Q: The target is a TNase-like domain-containing protein from Chitinibacteraceae, and the chain shown may be one domain of it. Target sequence: MLAAGQSLQGTVVGIADGDTITLLDADRREYRLRLAFIDAPEKAQPYGNAAKQHLSDRVYRRTVDAEVVDVDRYRRGVALVRLDGEDINHAQVKAGLAWHYTRYADKQPRGDFDAYTAAQQAARDGRLGLWQQPGAEPPWDFRRNKRTAE
The starting binder is a minibinder of 69 residues. Binder sequence: SFLDKYGLSEDKVRAYFRTLNKMVRLLKSGKLSYDAADAYLDDLEEKLGVNSEEFADKFFERFNELVDQ

A model of the two together, with the target as the first chain:
């Protein structure tokens, strides 16, 4: 069972969207991981498929390290994911394919908070990915608005 | 059932199960993300007049069981 503070290593065997992966460890245990501190566009949002593809291109079938910072109600490990030392969560923001999700940043080290803020601003200034849209809608607003449309 | 403690009318109990089953279908088909599931529960809690950590925990306990089937 996953716990906050736990470190994992395993192969990425599934990509659900731009911030959710499935990891298979050496003991053949599967873990559903949610990339911490970021929020990728939903599948139905513009750039949702691009965010998923970018994550897949980077990590699918690769061995990654994950540091679990929380376990959510869906039994997902909320995790910082690294491939060969590269922060993959940060890479999604840097590419303009995820938002820095500051509402739950109380568990984010200040240095990481600053780095993710800077990456988002740089992606925005460069009009990368989702930042090509005038008035891009954040996923948390999209989810709130779409739940009533059924 | 644990729902009895909330004194829900028949139509509210039906709404609970209808929402639960719909969310499972949407998640399994890839049309709903886990992140979006919270918004569905928020709407259900408002409709039912319930705001309880136990209610939410039990709802998602059953949701997780059904998703894993």
């Amino acid at each position: 069972m996953l716990a906050a503070g736990q470190s994992l290593q395993g192969t990425v065997v599934g990509i659900a969207d731009g911030d959710t992966i499935t990891l298979l460890d050496a003991d053949r245990r599967e873990y559903r991981l949610r990339l911490a501190f970021i929020d990728a566009p939903e599948k139905a949002q513009p750039y949702g498929n691009a965010a998923k593809q970018h994550l897949s291109d980077r990590v699918y079938r690769r061995t990654v390290d994950a540091e679990v910072v929380d376990v959510d109600r869906y039994r997902r490990g909320v995790a910082l994911v690294r491939l060969d030392g590269e922060d993959i969560n940060h890479a999604q923001v840097k590419a303009g394919l995820a938002w820095h999700y500051t509402r739950y940043a109380d568990k984010q080290p200040r240095g990481d908070f600053d780095a993710y803020t800077a990456a988002q601003q740089a992606a925005r200034d460069g009009r990368l990915g989702l930042w090509q849209q005038p008035g891009a809608e954040p996923p948390w607003d999209f989810r709130r608005n779409k739940r009533t449309a059924e | 059932s644990f729902l009895d403690k909330y004194g829900l009318s028949e139509d509210k109990v039906r709404a609970y199960f209808r929402t639960l089953n719909k969310m499972v279908r949407l998640l399994k088909s890839g049309k709903l993300s886990y992140d979006a599931a919270d918004a569905y529960l928020d709407d259900l809690e408002e409709k039912l007049g319930v705001n309880s950590e136990e209610f939410a925990d039990k709802f998602f306990e059953r949701f997780n069981e059904l998703v894993d089937q």
Where do the two meet?

A: On a strongly basic patch of the target. Its strands supply Arg32, Arg34, Arg75 and Arg76, its loops Arg73, Tyr74 and Lys43, and its helices Arg143, Arg144 and Arg147. A few acids, Asp17, Asp19, Asp39 and Glu42, sit among them. The binder covers this with helices 3 and 4 and the loop residue Ser33. Every structure and every verdict on binding here is computed, a forecast of interface quality with no experiment behind it.

Q: Start with Tyr34Leu. Tyr34, on the binder's helix 3, hydrogen-bonds to the target's Arg32, packs against Arg32, Tyr74 and Arg76, and makes a backbone hydrogen bond to Tyr74. Does Tyr34Leu leave the binding affinity intact?

A: No, predicted affinity drops, and by a lot, so the starting design remains the incumbent. The mutant has no pose reliable enough to show what Leu34 touches. A likely reason is that leucine has neither an aromatic ring nor a hydroxyl to offer the arginines.

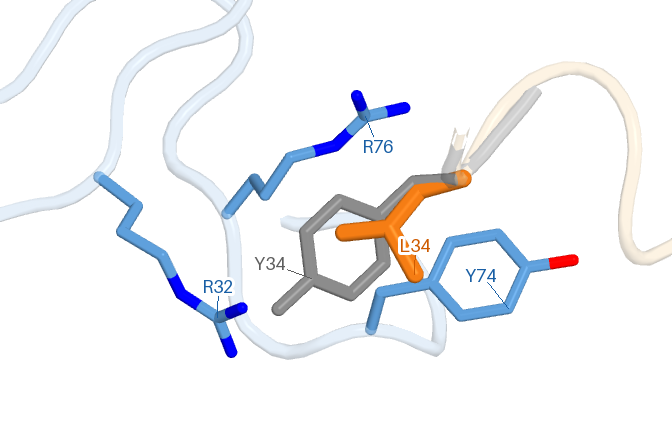
Close-up of Tyr34Leu with the target's Arg32, Tyr74 and Arg76; the old side chain is gray, the new one orange and the target's residues blue. Only one of the repeated predictions is pictured each time, with dashes for its possible hydrogen bonds; a bond that most other predictions lack is treated as absent in the text.

Q: Next is a double mutant, Lys22His with Asp35Arg. Lys22, on helix 2, only grazes the target's Glu150. Asp35, on helix 3, forms salt bridges with the target's Arg34 and Arg76 and packs on Arg143, though it also lies near the acids Asp19, Asp39 and Glu42. Does the pair make the binder stick better?

A: No, it is predicted to make binding worse, and the incumbent stays. The new contacts can't be read, because the predicted pose is too uncertain. Arg35 probably puts positive charge where the target is already crowded with it, but the two mutations aren't separated here.

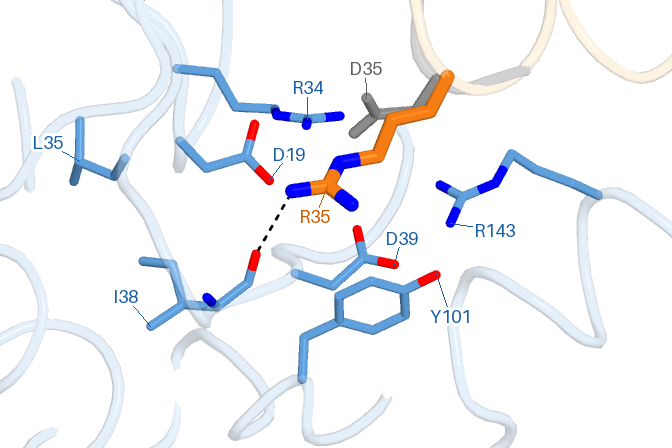
Close-up of Asp35Arg with the target's Asp19, Arg34, Leu35, Ile38, Asp39, Tyr101 and Arg143.

Q: Now Ser33Thr with Asp38Tyr. Ser33, in the loop before helix 3, hydrogen-bonds to the target's Glu42. Asp38, on helix 3, has a salt bridge with Arg73 and hydrogen bonds to Tyr74 from both side chain and backbone. Predict the consequence for target engagement.

A: Probably much weaker engagement, and the incumbent is unchanged. Again the model offers no dependable pose. Threonine keeps a hydroxyl, whereas tyrosine gives up the negative charge facing Arg73, so the loss of charge is the likelier problem. The pair alone can't prove it.

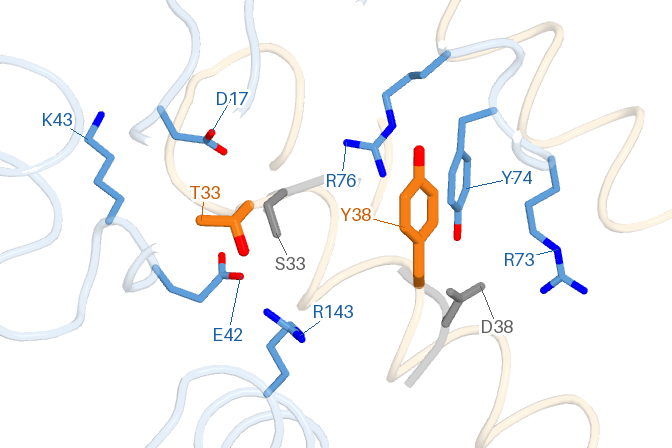
Close-up of Asp38Tyr and Ser33Thr, laid onto the earlier design's pose, with the target's Asp17, Glu42, Lys43, Arg73, Tyr74, Arg76 and Arg143.

Q: The next mutant combines Asp35Tyr, Asp43Ser and Phe63Leu. Asp35 has the contacts already described. Asp43, further along helix 3, packs on the target's Arg147 and forms a salt bridge with it. Phe63, on helix 4, packs on Tyr74. Does this leave affinity intact?

A: No, affinity is predicted to fall sharply, and the incumbent holds. No trustworthy pose comes out, so the new contacts are unknown. Two negative charges facing arginines disappear along with an aromatic ring, and any of these losses could contribute.

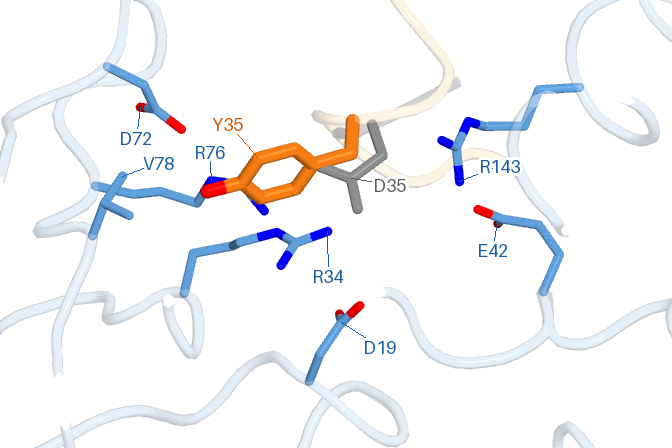
Close-up of Asp35Tyr, laid onto the earlier design's pose, with the target's Asp19, Arg34, Glu42, Asp72, Arg76, Val78 and Arg143.

Q: Consider Tyr34Asn, Asp43Gln and Phe60Glu together. Tyr34 and Asp43 are as before, and Phe60, on helix 4, packs on the target's Arg73 and Tyr74. Does the binder stick better?

A: No, binding is predicted to be far worse, and the incumbent stays. The pose is too unsure to read. Asparagine is polar but has no ring to lay against Arg32, Tyr74 and Arg76, which may matter; the shares of the three mutations remain unknown.

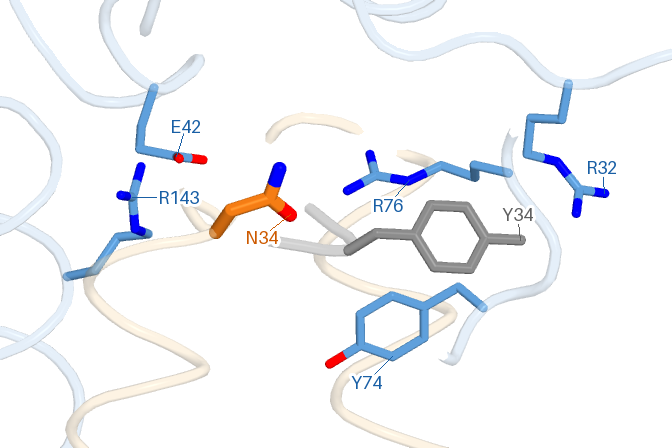
Close-up of Tyr34Asn, laid onto the earlier design's pose, with the target's Arg32, Glu42, Tyr74, Arg76 and Arg143.

Q: Take Lys22Tyr alone, at the helix 2 position that only grazes the target's Glu150. What does it do to engagement?

A: Probably stronger engagement, and this mutant becomes the incumbent. Yet Tyr22 touches Glu150 as lightly as the lysine did. The one listed gain is elsewhere, where the binder's Asn64 now packs on Arg75. The contacts don't really explain the improvement.

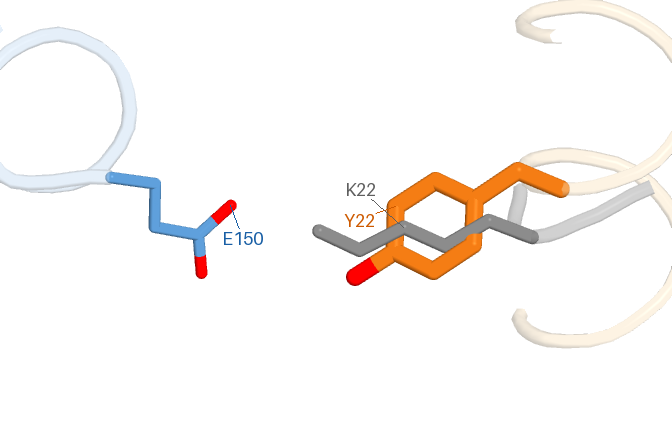
Close-up of Lys22Tyr with the target's Glu150.

Q: On that background, Tyr40Trp comes with Asp42Glu, both on helix 3. Tyr40 packs on the target's Arg147, and Asp42 forms a salt bridge with Arg73. Is affinity left intact?

A: No, predicted affinity actually increases, and the double mutant is the new incumbent. Trp40 still packs on Arg147, while Glu42 bridges to both Arg73 and Arg103. Glutamate's longer side chain may help it serve two arginines. Some packing is lost, Phe60 on Tyr74 and Asn64 on Arg75, and the two mutations can't be credited separately.

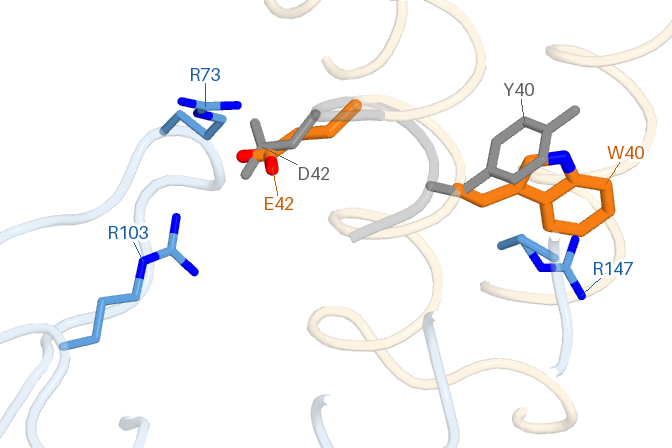
Close-up of Asp42Glu and Tyr40Trp with the target's Arg73, Arg103 and Arg147.

Q: Next, Ala15Lys with Leu41Ala. Ala15, on helix 2, has no steady contact with the target; Leu41, on helix 3, packs on Tyr74. Does this pair improve sticking?

A: No, it is predicted to make binding worse, so the incumbent stays. Neither Lys15 nor Ala41 has a steady contact. The binder's Glu42 loses its salt bridge with Arg73, although Asp38 gains a backbone hydrogen bond to Tyr74 and Phe60 packs there. Alanine's smaller side chain probably gives up useful greasy surface, but the mutations come as a pair.

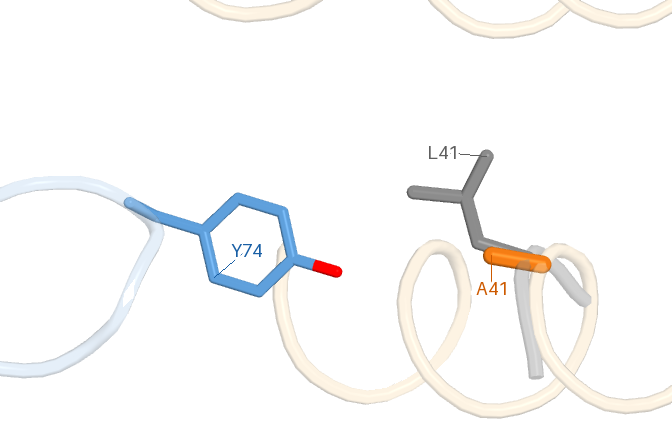
Close-up of Leu41Ala with the target's Tyr74.

Q: Now Tyr34Phe with Asn64Gln. In the incumbent, Tyr34 hydrogen-bonds to the target's Arg32 and packs on Arg32, Tyr74 and Arg76. Asn64, on helix 4, hydrogen-bonds to the backbone of Arg73. Predict the consequence.

A: Probably much weaker engagement, with no change of incumbent. Phe34 keeps all the packing but loses the hydrogen bond, and Gln64 has no steady contact. Glu42 also loses its bridge to Arg73, while Asp38 gains a backbone hydrogen bond to Tyr74. The missing polar contacts are a plausible cause, though not one that can be pinned to either mutation.

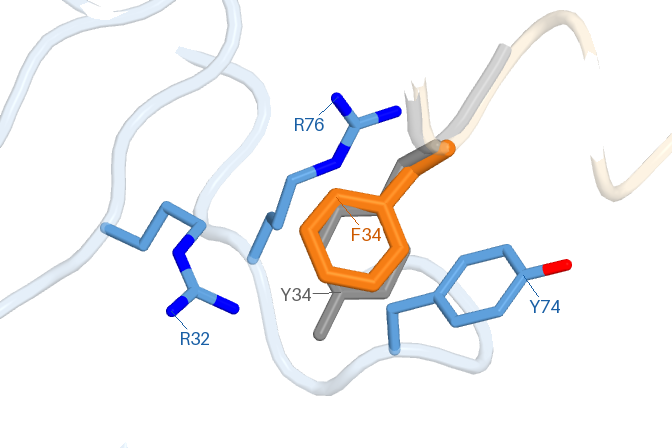
Close-up of Tyr34Phe with the target's Arg32, Tyr74 and Arg76.

Q: The next mutant carries Ala39Arg, Glu45Ile and Phe60Ala. Ala39, on helix 3, just brushes the target's Arg143; Glu45, on the same helix, has no steady contact; Phe60, on helix 4, packs on Arg73. Does affinity stay intact?

A: No, affinity is predicted to rise, and all three mutations carry forward in a new incumbent. Arg39 packs on Arg143 and Arg144, Ile45 still touches nothing steadily, and Ala60 packs on Arg73 and Tyr74. On helix 4, Glu53 and Asp57 gain salt bridges with Arg73, while Glu42 loses its own and Leu41 its packing on Tyr74. The added opposite-charge pairs may be what helps, since an arginine beside arginines is no obvious gain. Which mutation matters is unresolved.

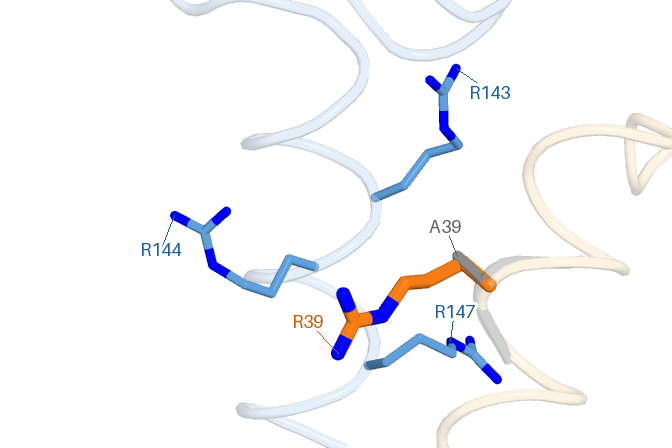
Close-up of Ala39Arg with the target's Arg143, Arg144 and Arg147.

Q: What about Ala36Asp? Ala36, on helix 3, packs on the target's Arg143. Does the mutation make the binder stick better?

A: No, binding is predicted to stay roughly where it was, and the incumbent is kept. Asp36 still packs on Arg143 and adds salt bridges with Lys146 and Arg147, but it also sits near the acidic Glu42 of the target. Attraction and repulsion may roughly cancel.

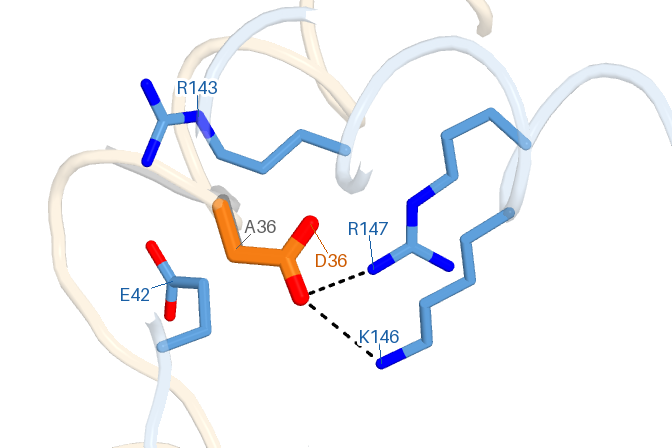
Close-up of Ala36Asp with the target's Glu42, Arg143, Lys146 and Arg147.

Q: Then Leu8Phe with Leu41Asp. Leu8 lies in a loop without steady target contact, and Leu41, on helix 3, now only skims Arg73 and Tyr74. What happens to engagement?

A: Probably much weaker engagement, and the incumbent stays. Phe8 still makes no steady contact. Asp41 hydrogen-bonds to Tyr74, but Asp38 loses both its salt bridge with Arg73 and its hydrogen bond to Tyr74; Ala56 packing on Arg73 is the only other gain. The lost charge pairing probably costs more than the new bond returns, whichever mutation causes it.

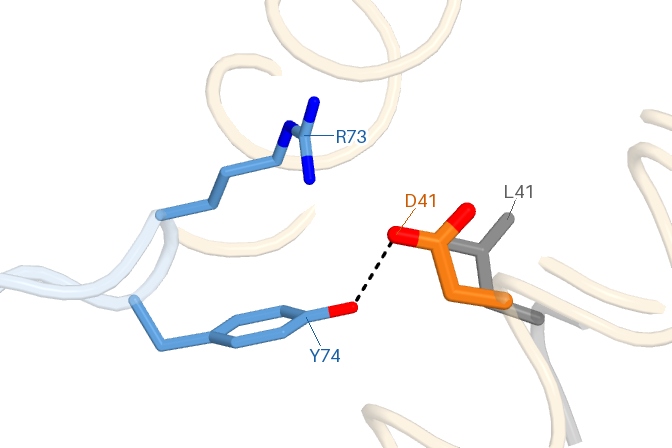
Close-up of Leu41Asp with the target's Arg73 and Tyr74.

Q: Asp38Tyr now comes by itself. In the incumbent, Asp38 has its salt bridge with Arg73, and it hydrogen-bonds to and packs on Tyr74. Is affinity intact?

A: No, predicted affinity drops heavily, and the incumbent remains. Tyr38 packs on Tyr74 and Arg75 and hydrogen-bonds to Arg75, but the binder shifts. Leu41 and Glu42 gain packing on Tyr74, while Ser33 loses its bond to Glu42, and Tyr34 loses its bond to Arg32 and its packing on Tyr74. A bulky, uncharged ring seems a poor replacement for a small acid here, and this mutation alone is enough to do the damage.

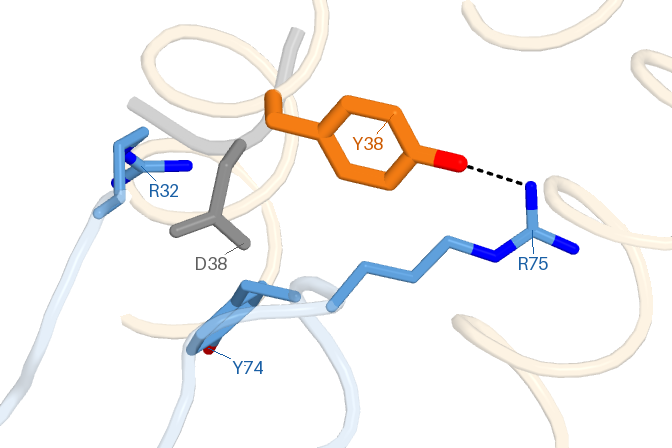
Close-up of Asp38Tyr, with the old binder laid onto the new pose, and the target's Arg32, Tyr74 and Arg75.

Q: Does Asp43Val make the binder stick better? In the incumbent, Asp43 packs on the target's Arg147, with no salt bridge listed any more.

A: No, binding is predicted to stay about the same, so the incumbent is kept. Val43 has no steady contact. Presumably the aspartate's contact was contributing little by this stage.

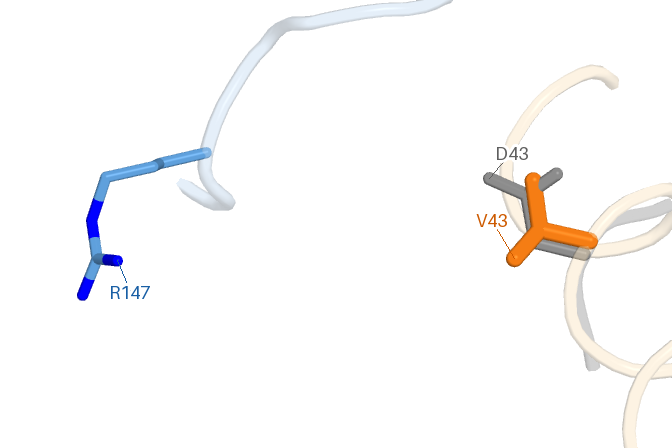
Close-up of Asp43Val with the target's Arg147.

Q: Now Asp35Asn, Asp38Leu and Ala56Tyr together. Asp35 still bridges Arg34 and Arg76, Asp38 still bridges Arg73, and Ala56, on helix 4, hardly reaches Arg73. Predict the consequence.

A: Probably much weaker engagement, and the incumbent stands. No dependable pose emerges. Two acids facing arginines become neutral at once, which likely hurts, though Tyr56 could also play a part.

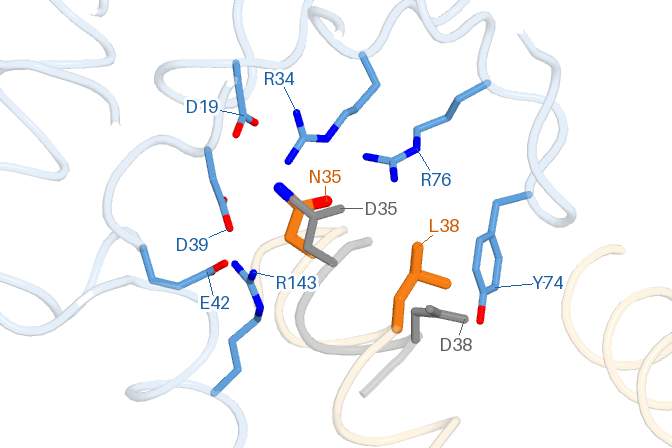
Close-up of Asp35Asn and Asp38Leu, laid onto the earlier design's pose, with the target's Asp19, Arg34, Asp39, Glu42, Tyr74, Arg76 and Arg143.

Q: And Tyr34Trp, which keeps an aromatic ring at the position contacting Arg32, Tyr74 and Arg76? Does affinity survive?

A: No, it is predicted to fall a long way, and the incumbent stays. Trp34 packs only on Arg32, and the pose shifts. Asp38 loses its salt bridge with Arg73, and Trp40 its packing on Arg147. Tryptophan is larger and lacks tyrosine's hydroxyl, so it probably fits this spot badly.

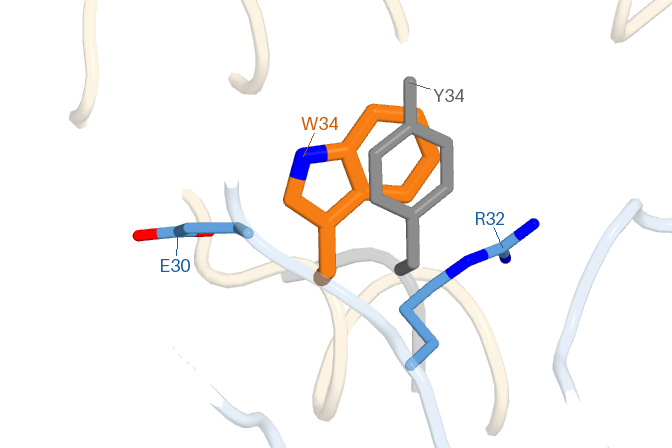
Close-up of Tyr34Trp, with the old binder laid onto the new pose, and the target's Glu30 and Arg32.

Q: Which design finishes on top?

A: The one carrying Lys22Tyr, Ala39Arg, Tyr40Trp, Asp42Glu, Glu45Ile and Phe60Ala, predicted to bind far better than the start. Final sequence: SFLDKYGLSEDKVRAYFRTLNYMVRLLKSGKLSYDAADRWLEDLIEKLGVNSEEFADKFAERFNELVDQ

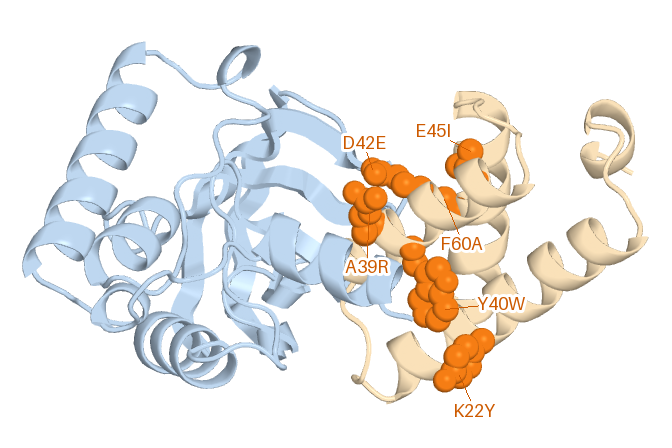
The whole final complex, with the target pale blue, the binder pale orange and the side chains that differ from the start shown as orange spheres.

Q: So what does this target want from a binder?

A: The predictions favor acids set against its arginines, anchored by one well-placed tyrosine. Position 34 wants tyrosine itself: leucine and tryptophan each fail alone, and phenylalanine and asparagine fail in company. Position 38 wants aspartate, since tyrosine alone is badly predicted. Position 35 also seems to want aspartate, but its replacements were always tested alongside others. On helix 4, Glu53, Asp57 and Asp68 pair with Arg73 and Arg75 in the final model, and Asn64 holds the backbone of Arg73; keeping them looks sensible, though only Asn64 was ever changed, and never alone.

Elsewhere there is more freedom. Position 43 accepts valine and position 36 accepts aspartate without clear gain or loss. A large aromatic at 40 and a small residue at 60 both appear in improved designs, but neither was isolated. Leucine at 41 looks worth keeping, with the same caution. The main things to avoid are losing the acids that face the arginines, and swapping Tyr34 for a side chain that matches only its ring or only its polarity.